# A minibinder for a putative Amphibacillus acetyltransferase

One arginine stands out on this putative acetyltransferase from Amphibacillus: it hydrogen-bonds to the tail of a 91-residue minibinder and lies against the tail's last side chain. Two binder helices cover the surface nearby.

Target sequence: MTFQVIQAQTDKEIADALSIRNQVFIEEQGVDPKIEHDQYDAEAIHFVGYLNQEPIAVARVRIIDHKGKIQRVAVLKSYRNKGYGKKLILAIESFLSEKQISSFYLNAQSQVIEFYQSLGYTVSSEPFYEANIQHVTMAK

Starting binder: NNNEGKPTEEELELLDYAIRKMDFYSAQMIKYALKGDLEKAADYGDEFFKTHAKYYGLAKDKEHKKIFEEMYNAAAKVQNKYLPEYFVFAF

Predicted complex (target, then binder):
């Protein structure tokens, strides 16, 4: 099985990214669709992870003040704990580094801090709530 | 002051329900994590955090806020310890 992370560029690839976000954030986690869909989707760089042509992982990135803000990170439920989340993040960091962006940050749910610490991120904020879920900002 | 004051009787019933469900889900998460059934443990962890998010806004008083936050922190420690690569969510 081959896992590949790509920047979503075609209509199908963008639809794949949004489908995974709908399945995970809206259907699984119950995030309000008005919050999940926002104005930044049009300007963001979208990524999809494909396993043998099946879309299983998603993220988007915004470049803000020469830093990569990594958002909407998700892996489909049946593909979790198989290393795809790590591969997704590392691929995005490599992509941004090729564009001379070597500073990254994200808002992690507090129960996943150790995952991002294993990738070299450190906590850089006090906890805060978004959509009734506790988060911290983490930076690398 | 009292803006974070007492929940109504109906809200107290929902909070009690939420606490009972969270206690059950966290116990199941721990049980299956110790058995090595990480997929099932993750399912119960997911149910815990959904329940917490759904009802946290009703915990208006100091005592219920403390209960919810303590239960959250305990569940998060279990998830970070046994399920560190199961959930990678960033919003």
């Amino acid at each position: 099985m081959t896992f590949q992370v790509i920047q979503a560029q075609t209509d199908k690839e963008i639809a794949d990214a949004l489908s995974i976000r709908n399945q995970v954030f809206i259907e699984e986690q119950g995030v309000d669709p008005k919050i999940e869909h926002d104005q930044y989707d049009a300007e963001a760089i979208h990524f999809v992870g494909y396993l043998n042509q099946e879309p299983i992982a998603v993220a988007r990135v915004r470049i803000i003040d020469h830093k990569g803000k990594i958002q909407r990170v998700a892996v489909l439920k049946s593909y979790r704990n198989k290393g795809y989340g790590k591969k997704l993040i590392l691929a995005i960091e490599s992509f941004l580094s090729e564009k001379q962006i070597s500073s990254f940050y994200l808002n992690a749910q507090s129960q996943v801090i150790e995952f991002y610490q294993s990738l070299g991120y450190t906590v850089s904020s006090e906890p805060f709530y978004e959509a009734n879920i506790q988060h911290v900002t983490m930076a690398k | 002051n009292n803006n974070e004051g007492k929940p109504t009787e109906e809200e107290l019933e929902l909070l009690d329900y939420a606490i009972r469900k969270m206690d059950f889900y966290s116990a199941q998460m721990i049980k299956y994590a110790l058995k090595g059934d990480l997929e099932k443990a993750a399912d119960y962890g997911d149910e815990f955090f959904k329940t917490h998010a759904k009802y946290y806004g009703l915990a208006k008083d100091k005592e219920h806020k403390k209960i919810f936050e303590e239960m959250y922190n305990a569940a998060a420690k279990v998830q970070n310890k046994y399920l560190p690569e199961y959930f990678v969510f960033a919003f």

All structures and outcomes are computed rather than measured, resting on a model's assessment of the predicted interface. Each variant is made from and compared with the template, the best design so far.

1. What does Y56I do to a helix 2 tyrosine that rests on target Y129? The ranking hardly moves, and the template stays. Isoleucine touches target N132 instead, so one contact may make up for the other.

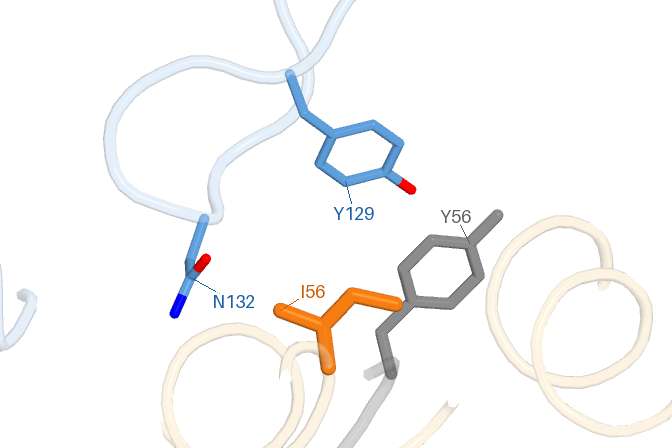
Y56I near target Y129 and N132, with the old side chain gray, the new one orange and target residues blue. Throughout, dashed lines are the polar contacts of just the one model drawn; a bond that most other predictions lack is treated as absent in the text.

2. How does F91L fare, given that the terminal phenylalanine touches target F25, V31, I35, E36, R72 and E130? Predicted binding is about the same, so F91 remains. Leucine still reaches target F25, R72 and E130 and keeps the backbone bonds to R72, which may be enough.

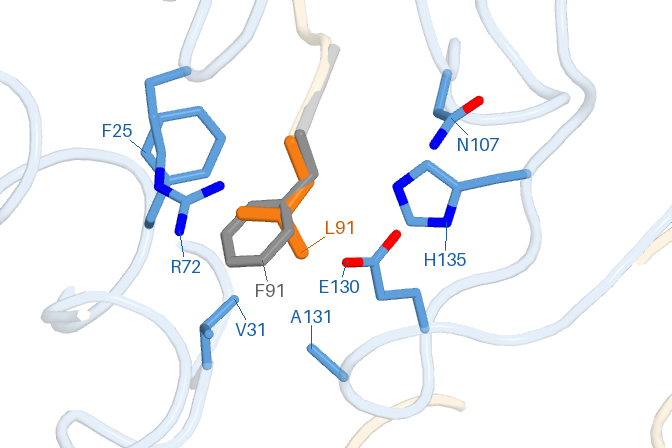
F91L among target F25, V31, R72 and E130.

3. What about D43E/F91G, which lengthens the aspartate paired with target K77 and removes the terminal ring? The variant ties with the template and is set aside. The salt bridge and the ring's packing disappear, but glycine's backbone bonds to target R72 and N107. The tail's tip seems to depend mainly on its backbone.

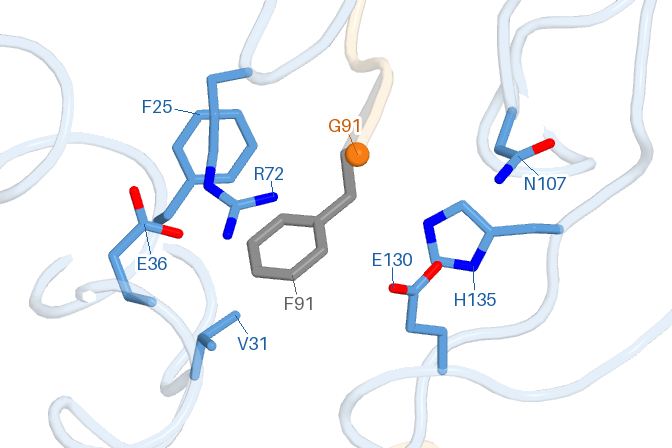
F91G with target F25, R72 and N107.

4. What follows from Q79S/F89Y, changing a helix 3 glutamine against target Q111 and a tail ring among target V24, Q29, A74, R80 and Q109? The pair is predicted to boost binding and becomes the template. Serine hydrogen-bonds to the backbone of target Q111, and tyrosine to target R80. Either new hydroxyl could be responsible, since they arrive together.

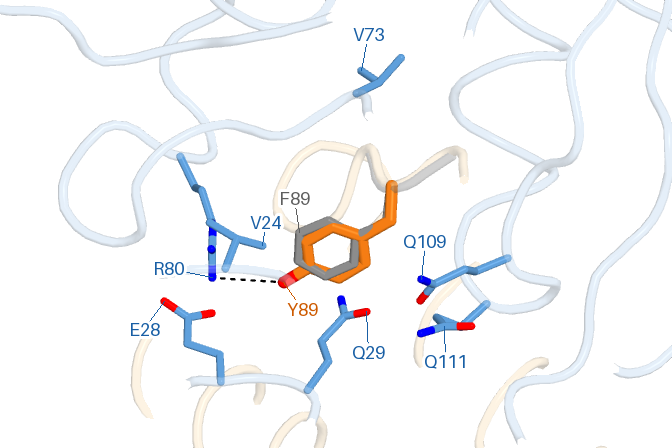
F89Y with target V24, Q29, R80 and Q109.

5. How does S79D affect the serine now bonded to target Q111? By the model, this variant is less likely to bind, and serine stays. No reliable pose emerges, so the cause is uncertain, though aspartate adds a charge and cannot donate a side-chain hydrogen bond as serine can.

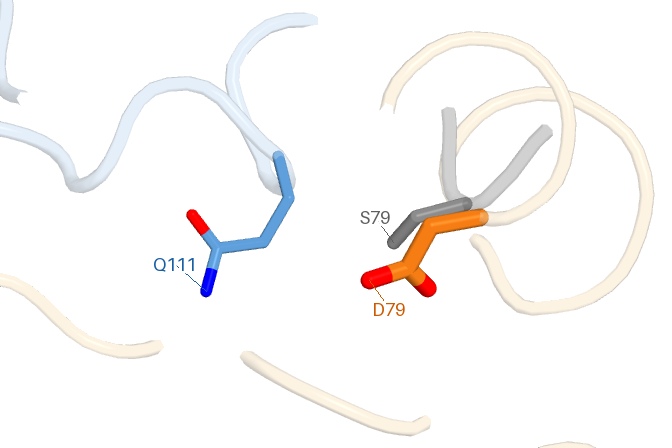
S79D beside target Q111.

6. What happens with A90Y/F91Q, which replaces the terminal ring and an alanine tucked against target V73, L106 and Y116? It ranks lower and is dropped. Tyrosine lies on target F25 and V31, without alanine's backbone bonds to R72 and V73, while glutamine bonds to target Y116. Other tail hydrogen bonds vanish too, suggesting that the pair shifts the tail out of place.

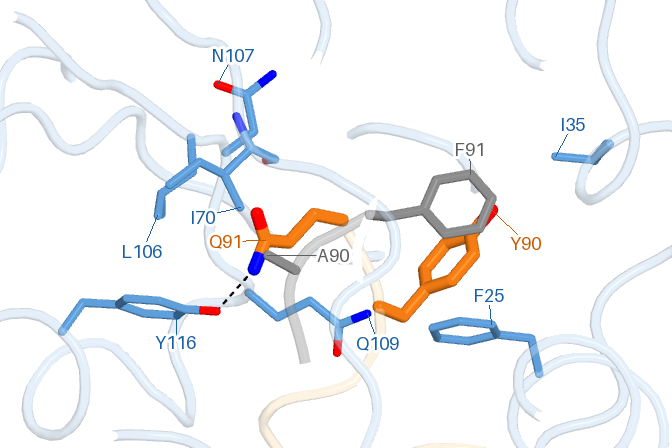
A90Y/F91Q with target F25, N107 and Y116.

7. Binder N80 hydrogen-bonds to the backbone of target S110, I113 and E114, so what does N80D do? The variant is predicted to bind more weakly and is not kept. Aspartate has nearly the same shape, but loses the S110 bond and puts a negative charge near target E114. Both the missing donor and the repulsion probably count.

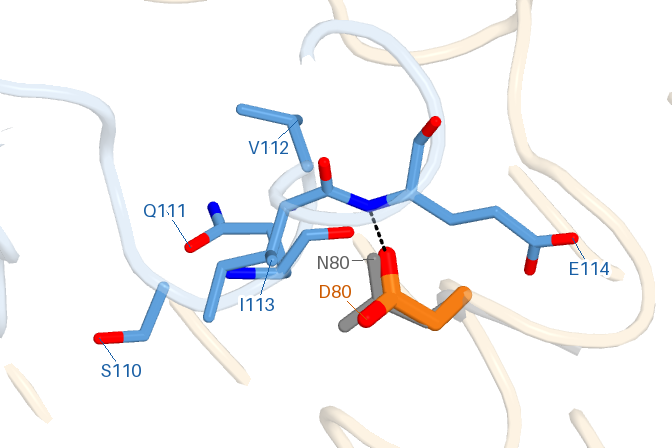
N80D beside target S110, I113 and E114.

8. And N80L, which offers that same stretch of target backbone a hydrophobic side chain? It ranks far lower, leaving asparagine in place. The model cannot settle on a pose, but leucine's side chain forms no hydrogen bonds, which could explain why it fares worse than aspartate.

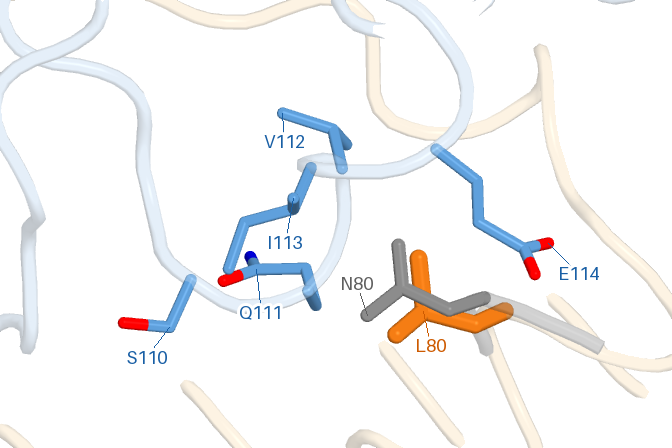
N80L alongside target S110 through E114.

9. What comes of Y89T, shrinking a ring that touches target V24, F25, Q29, R80 and Q109? The result is level with the template, which keeps tyrosine. Threonine hydrogen-bonds to target Q29 and Q109 and meets F25 and A74. Apparently neither the ring nor its bond to target R80 is essential.

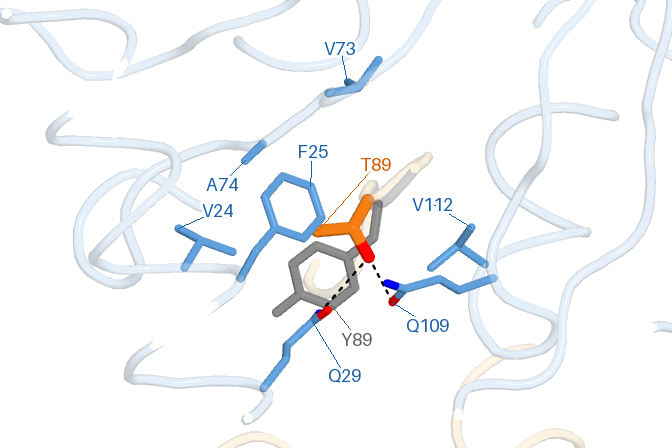
Y89T with target F25, Q29, A74 and Q109.

10. How does Y72M fare in helix 3, where tyrosine lies on target S110 and Q134 and bonds to Q111? It outperforms the template in silico and is carried forward. Methionine retains only the Q134 contact, while binder A76 gains target S110 and binder F87 gains target Q111. A slimmer, flexible side chain may let its neighbours settle closer.

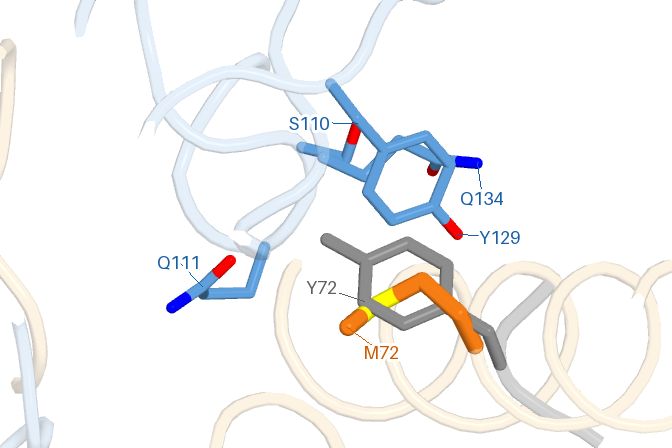
Y72M near target S110, Q111 and Q134.

11. What does A53G do to a helix 2 alanine that touches target N132 and bonds to it through the backbone? The swap is predicted to diminish binding, so alanine stays. Glycine only grazes N132, and losing the methyl group probably costs both packing and helix stability.

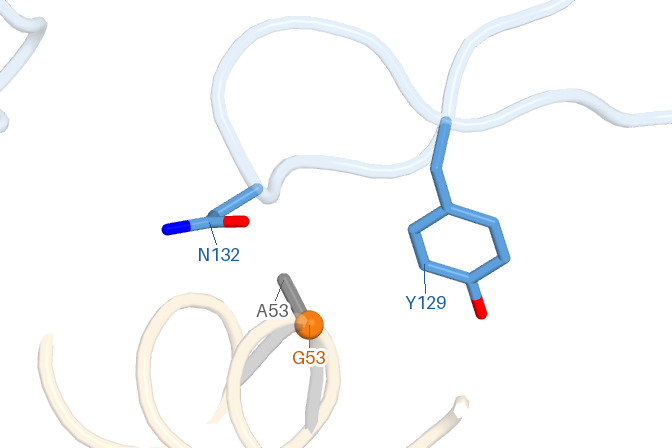
A53G near target Y129 and N132, with the old binder laid onto the new pose.

12. What about E85G, in the tail, where glutamate leans on target N81 and shares a backbone bond with it? This variant ranks higher and becomes the template. The backbone bond survives and nothing new forms, so contacts do not explain the gain. Glycine may let the tail turn more easily.

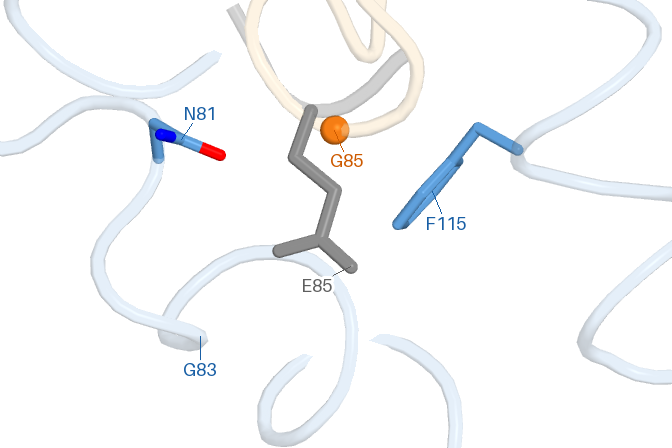
E85G with target N81, G83 and F115.

13. How does A90M play out, at the alanine whose backbone pairs with target R72 and V73? It underperforms in silico and is discarded. Methionine keeps those bonds and adds contacts with target I70, Q71, N107 and A108, but binder V88 loses its bond to target Y116, and binder D46 its salt bridge to target R80. As with the earlier tyrosine-containing pair, bulk here seems to disturb contacts elsewhere.

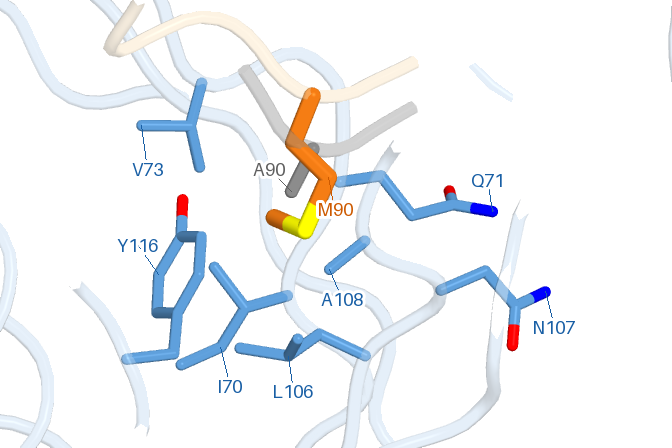
A90M among target I70, V73, L106 and Y116.

14. What is the effect of D46I, when this helix 2 aspartate pairs with target R80 but also sits near the acidic E28? The variant is predicted to bind more tightly and takes over as template. Isoleucine rests against target E28 and K77, and binder K50 and Y89 gain hydrogen bonds to target E27 and E28, respectively. Relief from repulsion, plus the new packing, plausibly outweighs the lost salt bridge.

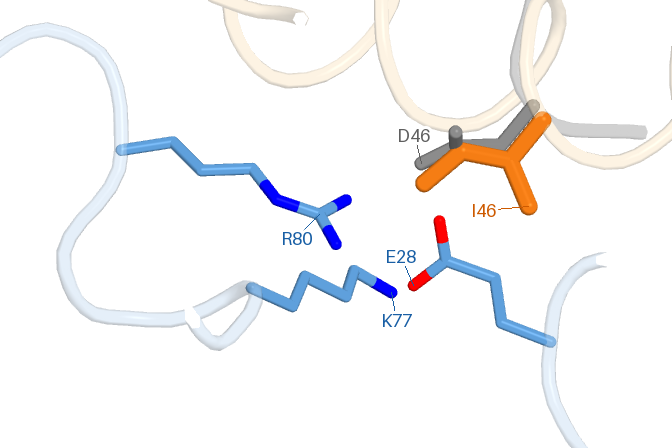
D46I with target E28, K77 and R80.

15. Binder Y86 both touches and hydrogen-bonds to target N81, so how does Y86K do? The model finds it less likely to bind, and tyrosine is retained. Lysine touches N81 without the hydrogen bond, and the tail's backbone loses bonds to target Y116 and Q109. The tyrosine may help hold the tail in position.

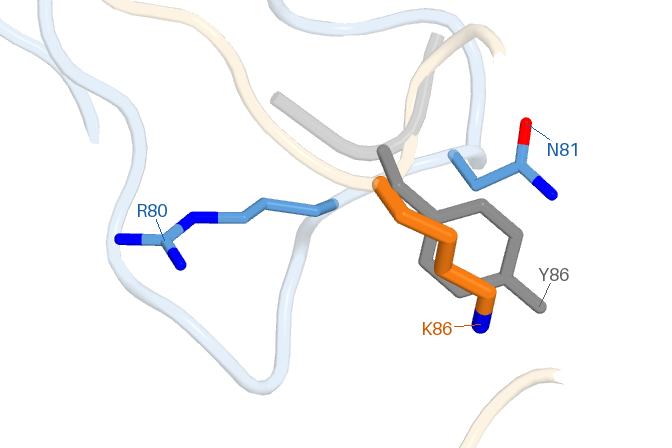
Y86K beside target R80 and N81.

16. What happens when A53L enlarges the alanine against target N132 and I133? Predicted binding is essentially unchanged, and the swap is not adopted. Leucine keeps those contacts and extends to target Q29, G30 and V31. Taken with the glycine result, this suggests a methyl group already does the useful work.

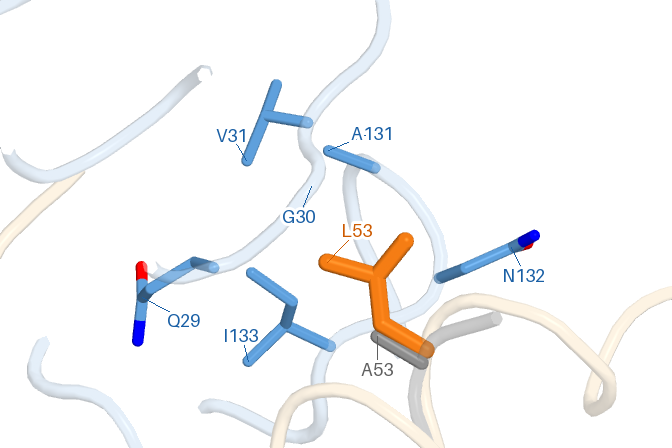
A53L with target Q29, V31, N132 and I133.

17. How does K50R affect a lysine bonded to the backbone of target E27? The two designs rank about equally, so lysine stays. Arginine bonds to the backbone of target E28 instead, apparently an even trade between two long, positive side chains.

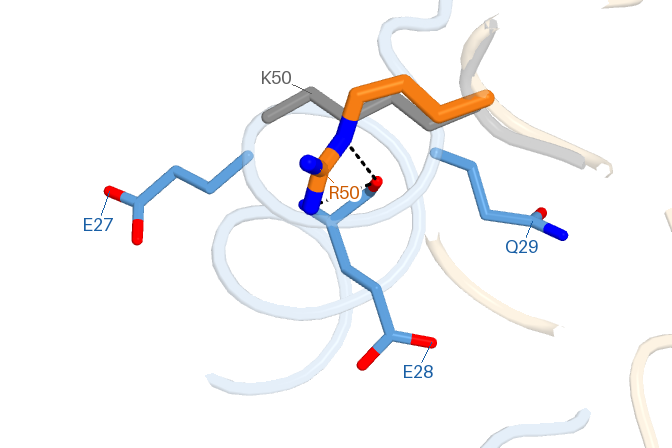
K50R near target E27 and E28.

The best design carries D46I/Y72M/Q79S/E85G/F89Y. It ranks far higher than the start, and its interface is predicted with confidence.

Final binder: NNNEGKPTEEELELLDYAIRKMDFYSAQMIKYALKGDLEKAADYGIEFFKTHAKYYGLAKDKEHKKIFEEMMNAAAKVSNKYLPGYFVYAF

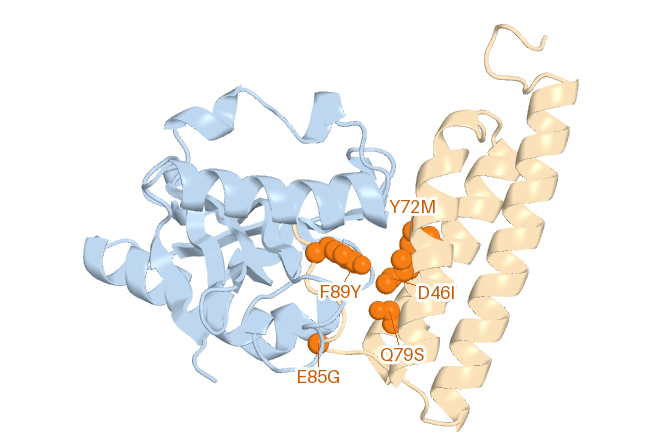
The final complex, with the target pale blue, the binder pale orange and side chains that differ from the start as orange spheres.

The predictions favor a binder whose tail backbone pairs with target R72, V73, N81, N107 and Q109. In that tail they prefer glycine at 85, tyrosine over lysine at 86 and a small alanine at 90. Position 89 accepts tyrosine or threonine, and the side chain at 91 matters surprisingly little.

On the binder's helices, the most sensitive position tested is 80, where a neutral asparagine bonds to target backbone. Serine suits 79, methionine suits 72, isoleucine suits 46 beside target E28, and 53 wants at least a methyl group. The choices to avoid, by the model, are aspartate at 46, 79 or 80, bulk at 90, glycine at 53 and, above all, leucine at 80.